Interviewer: A tryptophan on a helix stands out at this site on a DUF1871 family protein from Actinomycetes, and the binder facing it is a nanobody.

The target sequence is: MLPVESIRLLLNEWDPIGVADSVDDEYDCLVWPLLSRLRAGADVDGIRKYLRHEMSDHFGLDSDVDGIAERLVSWWGSR

The starting nanobody is: EVQLVESGGGLVQPGGSLRLSCAASGFTVSSAAMSWVRQAPGKGLEWIGRILRVGIAVYNPSLKSLVTISRDNSKNTLYLQMNSLRAEDTATYYCATERYDDDYRPTSYWGQGTTVTVSS

The two are predicted to dock like this:
């Protein structure tokens, strides 16, 4: 599976807005930036900071990002 | 070709209301998340809100009580309703969207903007 497809699946499983049953592309805005950060060696803290910023600024949400940040970094390390 | 054309700007008195339009072509407005952004003279860009593909709107918390984002799919048009306008709402208002290639690389598309002036 391509890395971008895996990131997209993880984001849709997380689904902080609750829309994944209706659409599968609502979080596509996050895919390339996350891949770029993971390729650059971002750790869990770096991914958490990015996601916290995006949830607030793009989605207007105060979502818990710790779980998805850990899953993304763990997946990246085991691929 | 993707194009966005804003309209509906103009002069409005303090306390007034105004509805801006963003006519889209080259894609269906319901197939993309779309945003409204404004820029006051001499200032940076300020995000107003975003309507998601599913139709839920999310807003900048400082503007949430003053604005409503909606769309009309039959006209392929995005709207921004603004109420209780103040002098500090004087700005150029833009609609914007992103489209993604097969590698999820984004391309941003912006309209030319429409100017709202709130003045006596």
């Amino acid at each position: 599976m391509l890395p971008v497809e895996s990131i997209r699946l993880l984001l849709n499983e997380w689904d902080p807005i609750g829309v994944a049953d209706s659409v599968d592309d609502e979080y596509d805005c996050l895919v390339w930036p996350l891949l770029s950060r993971l390729r650059a060696g971002a750790d869990v803290d770096g991914i958490r900071k990015y996601l916290r910023h995006e949830m607030s600024d793009h989605f207007g949400l105060d979502s818990d990002v710790d779980g998805i940040a850990e899953r993304l970094v763990s997946w990246w390390g085991s691929r | 070709e993707v194009q966005l054309v804003e309209s509906g700007g103009g002069l409005v008195q303090p306390g007034g209301s105004l509805r801006l339009s963003c006519a889209a072509s080259g894609f269906t407005v319901s197939s993309a998340a779309m945003s409204w952004v404004r820029q006051a003279p001499g200032k940076g860009l300020e995000w107003i809100g975003r309507i998601l593909r599913v139709g839920i709107a999310v807003y900048n918390p400082s503007l949430k009580s003053l604005v409503t984002i909606s769309r009309d799919n039959s006209k392929n048009t995005l709207y921004l309703q603004m109420n209780s306008l103040r002098a500090e709402d004087t700005a150029t208002y833009y609609c914007a969207t992103e489209r993604y290639d097969d590698d999820y690389r984004p391309t941003s598309y912006w309209g030319q903007g429409t100017t709202v002036t709130v003045s006596s």

How do they meet?

Designer: The target's Trp32 lies against the nanobody's CDR3 loop, while CDR2 meets the target's Asp25, Glu26, His58 and Phe59. Nanobody numbering is sequential along the chain. Every structure and outcome here is computed rather than measured, with effects drawn from comparisons of predicted interfaces. Each design is judged against the parent sequence, meaning the best nanobody so far.

Interviewer: What does L52F do in CDR2?

Designer: The binder's Leu52 rests against target Ile17, Glu26 and Phe59. With phenylalanine, the model finds binding far less likely. It offers no reliable pose, though the ring may be too bulky here.

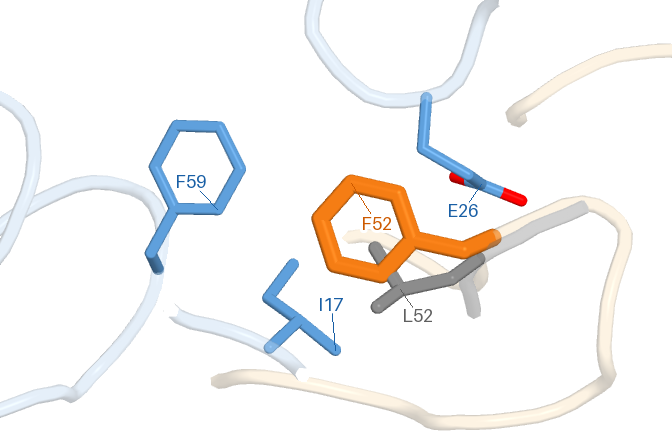
L52F with target Ile17, Glu26 and Phe59; close-ups show the old side chain in gray, the new in orange and target residues in blue. The close-ups each come from a single predicted structure, whose polar contacts are dashed; some don't hold up in repeat predictions, and the text doesn't count them.

Interviewer: And E98M, in CDR3?

Designer: The binder's Glu98 has no lasting contact with the target. This design is far less likely to bind, by the model, and its placement is uncertain. Contacts don't explain that; perhaps glutamate supports the loop's shape.

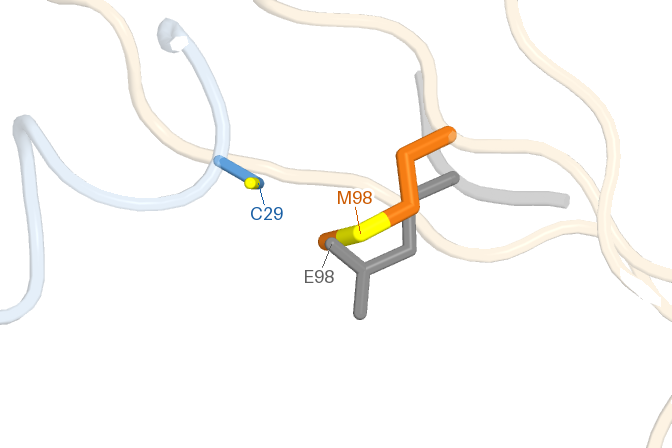
E98M with target Cys29.

Interviewer: What about R105P, further along that loop?

Designer: The binder's Arg105 lies against target Trp32. Predicted binding becomes far less likely, with no dependable pose. Proline probably cannot cover the indole ring as arginine does, and it constrains the backbone.

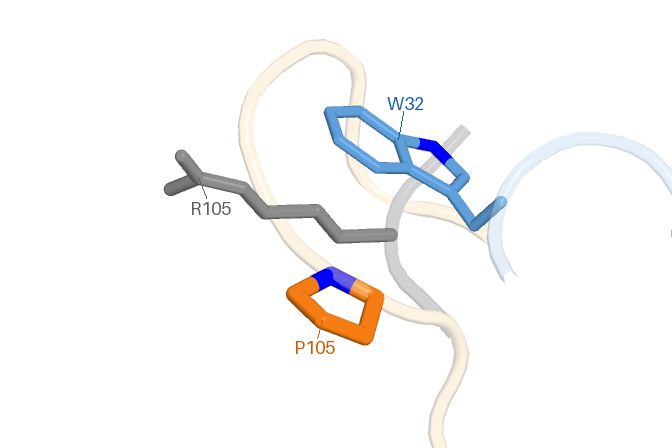
R105P beside target Trp32.

Interviewer: How does R105F compare with the parent sequence?

Designer: An aromatic ring replaces the same arginine on target Trp32. The model rates binding far less likely and cannot settle the complex. Arginine's reach or positive charge may matter more than a flat surface alone.

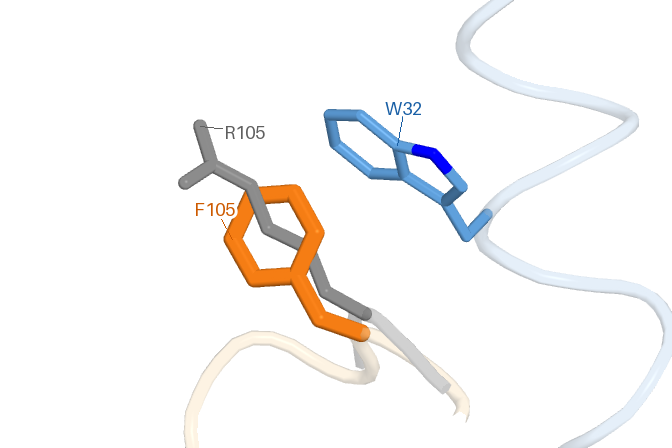
R105F beside target Trp32.

Interviewer: What happens with Y100N?

Designer: Tyr100 in CDR3 touches target Asp28 and Cys29. Asparagine leaves the design far less likely to bind in the prediction. No trustworthy arrangement emerges, but a small amide plausibly covers too little of that helix.

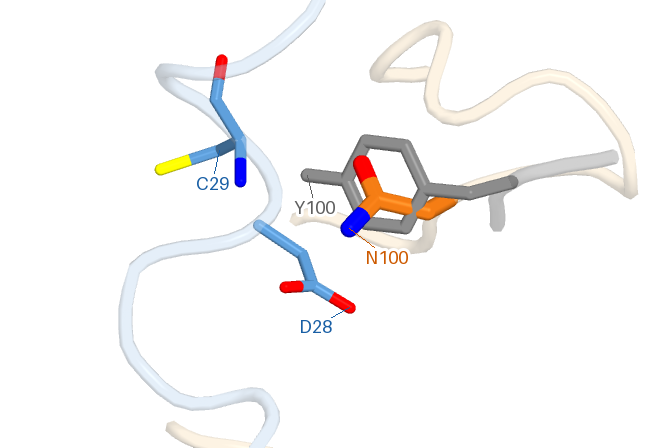
Y100N with target Asp28 and Cys29.

Interviewer: Suppose V58S and R105I come together?

Designer: The binder's Val58, in CDR2, touches target Phe59, and its Arg105 touches target Trp32. By the model, the pair is far less likely to bind, and the pose is unresolved. Serine offers less nonpolar surface and isoleucine less reach, so either could be responsible.

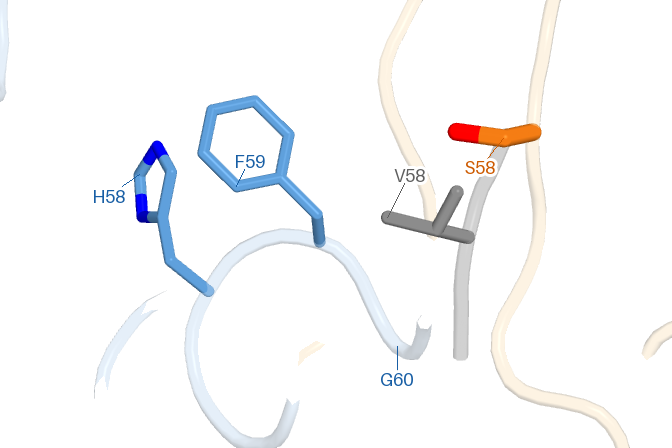
V58S with target His58, Phe59 and Gly60.

Interviewer: What about L52H?

Designer: This replaces the leucine against target Ile17, Glu26 and Phe59. Binding is less likely, according to the model, which cannot place the nanobody with confidence. As with phenylalanine, a rigid ring may fit poorly where a branched chain sits.

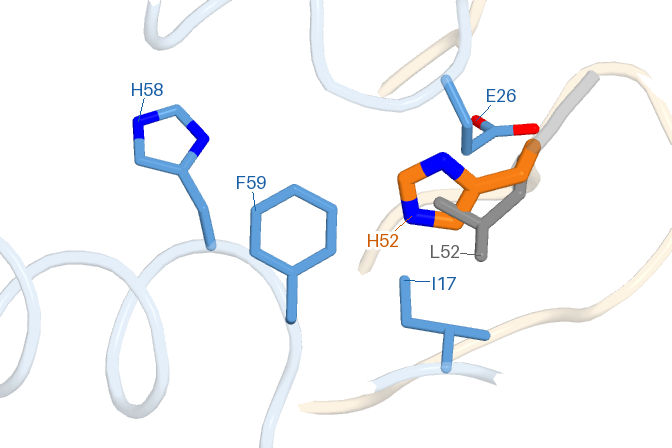
L52H, overlaid on the parent sequence's pose, with target Ile17, Glu26, His58 and Phe59.

Interviewer: And R53K together with V58R?

Designer: Arg53 in CDR2 forms salt bridges with target Asp25 and Glu26, while the binder's Val58 meets target Phe59. The model makes this design less likely to bind. Lys53 keeps only the Asp25 bridge, and Arg58 still touches Phe59. Elsewhere, binder Leu52 leaves Phe59 and binder Val54 loses its backbone hydrogen bond to Glu26. The loop may shift, though this pair alone cannot show which substitution is responsible.

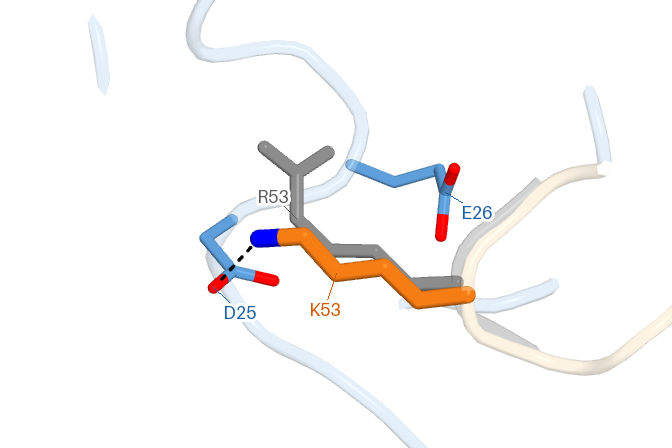
R53K with target Asp25 and Glu26.

Interviewer: What does V58R do alone?

Designer: Only the valine against target Phe59 changes. The computed chance of binding falls sharply, and no firm pose remains. A long, charged side chain seems ill suited to this nonpolar contact, which suggests it also burdens the preceding pair.

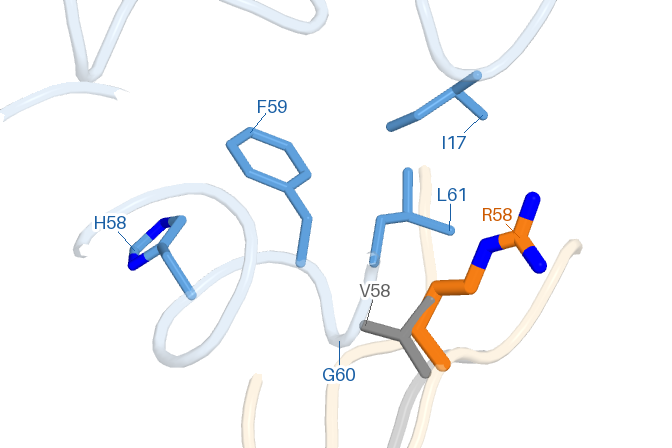
V58R with target Ile17, His58, Phe59, Gly60 and Leu61.

Interviewer: Back in CDR3, how does Y104M fare?

Designer: The binder's Tyr104 touches target Val4, Arg8, Asp28 and Val31, and hydrogen bonds to Arg8. With methionine, the nanobody is modelled as less likely to bind. Met104 keeps the other partners but loses Arg8 entirely, so tyrosine's ring and hydroxyl probably help span this partly polar patch.

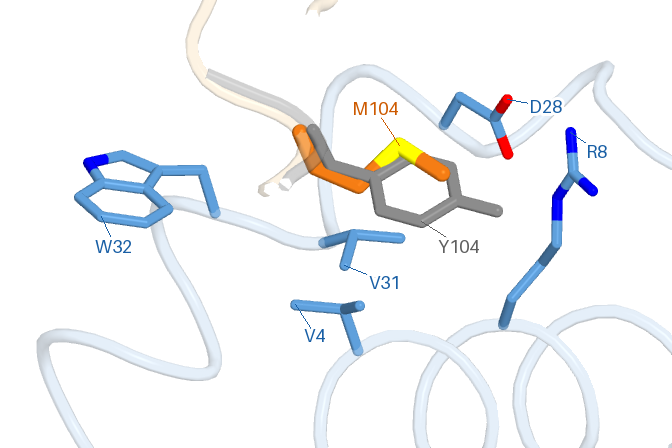
Y104M with target Val4, Arg8, Asp28, Val31 and Trp32.

Interviewer: What about R105D?

Designer: It reverses the charge of the residue lying on target Trp32. Binding is far less likely by the model, with no reliable geometry. Proline, phenylalanine and aspartate all lack arginine's long, positive side chain, so their results are consistent with a cation–π attraction to the indole.

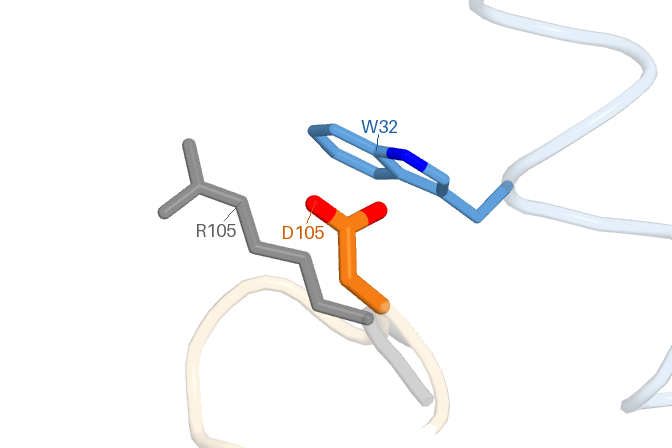
R105D, overlaid on the parent sequence's pose, beside target Trp32.

Interviewer: And L52Y combined with Y104R?

Designer: The binder's Leu52 touches target Ile17, Glu26 and Phe59, and its Tyr104 spans the patch around target Arg8. Together the substitutions make predicted binding far less likely and leave the placement doubtful. Crowding at binder position 52 or repulsion from Arg8 could contribute. The parent sequence is still the starting one.

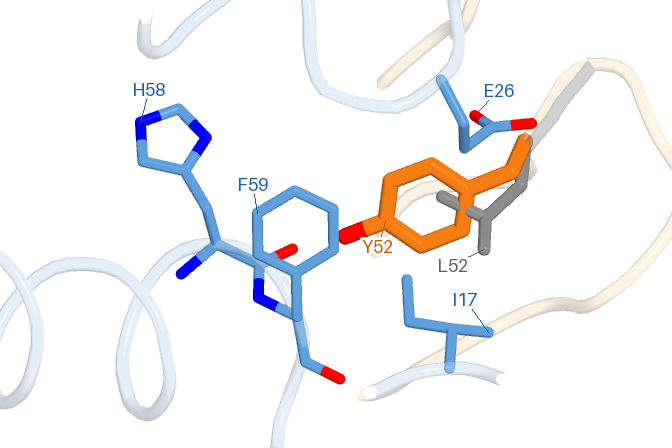
L52Y, overlaid on the parent sequence's pose, with target Ile17, Glu26, His58 and Phe59.

Interviewer: What does R53K do alone?

Designer: The binder's Arg53 bridges target Asp25 and Glu26. Lysine makes the design more likely to bind, by the model, and joins the parent sequence. It keeps the Asp25 salt bridge, the packing and the backbone hydrogen bonds, but gives up the Glu26 bridge. The contacts don't explain the gain; the slimmer tip may simply fit more easily.

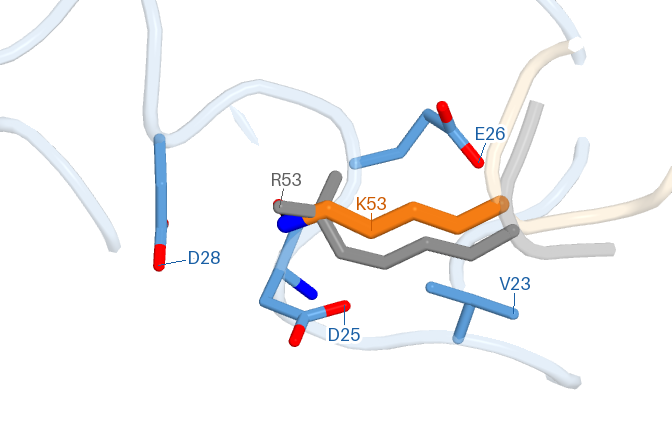
R53K with target Val23, Asp25, Glu26 and Asp28.

Interviewer: How about A33E, in CDR1?

Designer: The binder's Ala33 makes no consistent target contact. The model finds this design far more likely to bind, so the substitution is carried forward. Glu33 rests against target His58 and hydrogen bonds to it. That apparently outweighs both the nearby negative charge of target Glu26 and the loss of binder Leu52's contact with that residue.

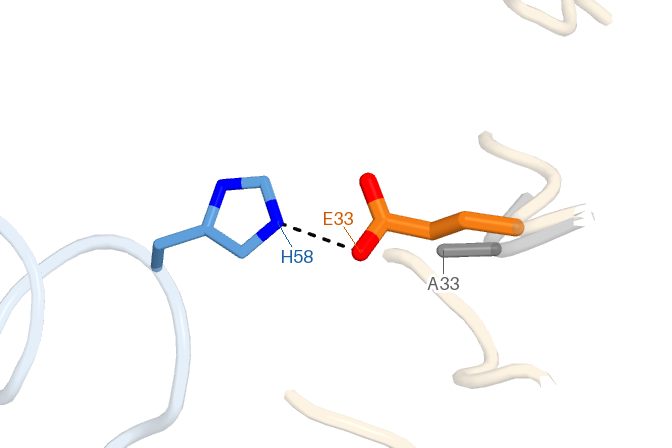
A33E with target His58.

Interviewer: What does L52F do in this parent sequence?

Designer: The binder's Leu52 now touches just target Phe59. Phenylalanine makes binding far less likely in the model, so leucine stays. The ring reaches target Glu26, His58 and Phe59, but binder Arg50 loses a hydrogen bond to the backbone of target Asp57, and binder Glu33 is no longer near Glu26. The extra bulk may displace its neighbors, so more contact need not mean a better fit.

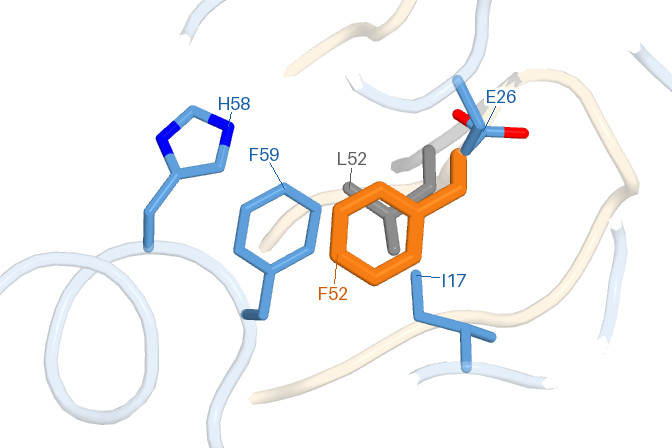
L52F with target Ile17, Glu26, His58 and Phe59.

Interviewer: And K53N?

Designer: The binder's Lys53 touches target Asp25 and Glu26, with a salt bridge to Asp25. By the model, the asparagine design is about as likely to bind, and lysine is retained. Asn53 trades the bridge for a hydrogen bond to Asp25 and keeps the backbone bonds, while binder Glu33 no longer sits close to Glu26. Positive charge therefore seems dispensable here.

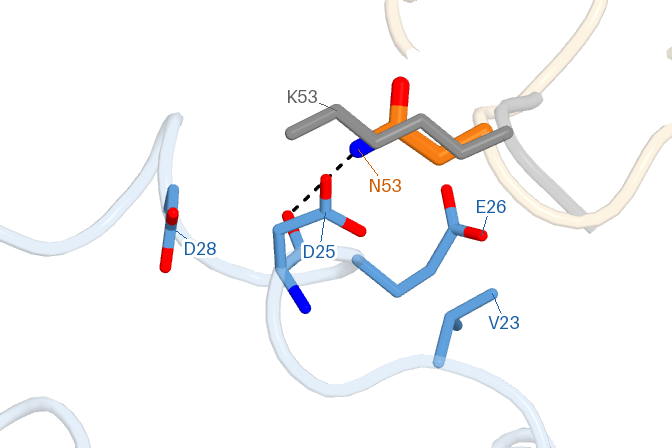
K53N with target Val23, Asp25, Glu26 and Asp28.

Interviewer: What happens with A32S and D103W together?

Designer: Ala32 in CDR1 has no stable target contact, and Asp103 in CDR3 only grazes target Val4 and Trp32. This design is predicted to be more likely to bind, and both substitutions are kept. The binder's Ser32 gains no steady partner, while its Trp103 settles against target Val4, Trp32 and Leu35. Covering that hydrophobic patch is a plausible reason, but neither substitution is assessed alone.

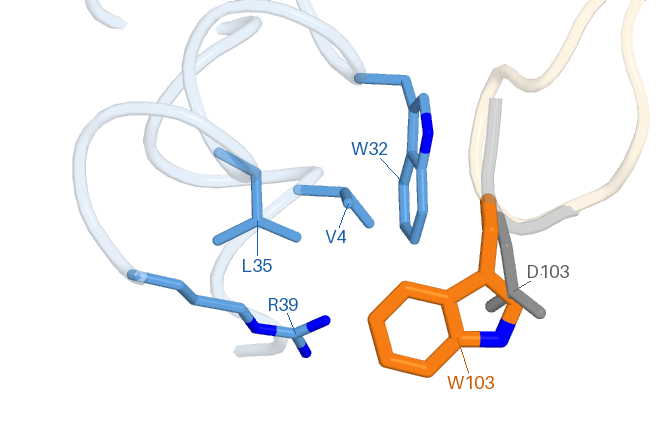
D103W with target Val4, Trp32, Leu35 and Arg39.

Interviewer: Which design ranks highest overall?

Designer: The one carrying A32S, A33E, R53K and D103W. By the model, it is far more likely to bind than the starting nanobody, and its interface is predicted with confidence.

Its sequence is: EVQLVESGGGLVQPGGSLRLSCAASGFTVSSSEMSWVRQAPGKGLEWIGRILKVGIAVYNPSLKSLVTISRDNSKNTLYLQMNSLRAEDTATYYCATERYDDWYRPTSYWGQGTTVTVSS

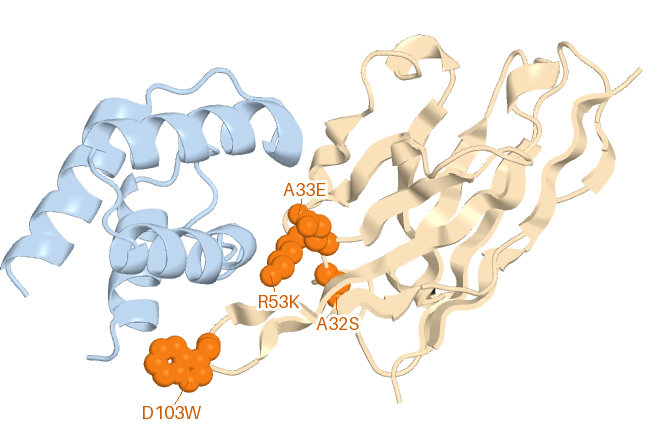
The whole final complex, with the target in pale blue, the binder in pale orange and side chains that differ from the start as orange spheres.

Interviewer: So what does this target want from a binder?

Designer: Around the target's His58, the predictions favor hydrogen bonding from binder Glu33, alongside Arg50. Against target Phe59 they favor compact aliphatic side chains, Leu52 and Val58. Binder position 53 suits a polar partner for target Asp25, with lysine and asparagine about equal.

In CDR3, they favor broad side chains over the target's helices: Tyr100 on Cys29, Tyr104 across the patch from Val4 to Arg8 and over Asp28 and Val31, and Arg105 on Trp32. Binder Trp103, accompanied by Ser32, adds cover over the neighboring hydrophobic surface.

On the binder, the predictions argue against rings at 52, arginine at 58, and replacing Tyr100, Tyr104 or Arg105. They also favor keeping Glu98, even though it makes no steady contact with the target.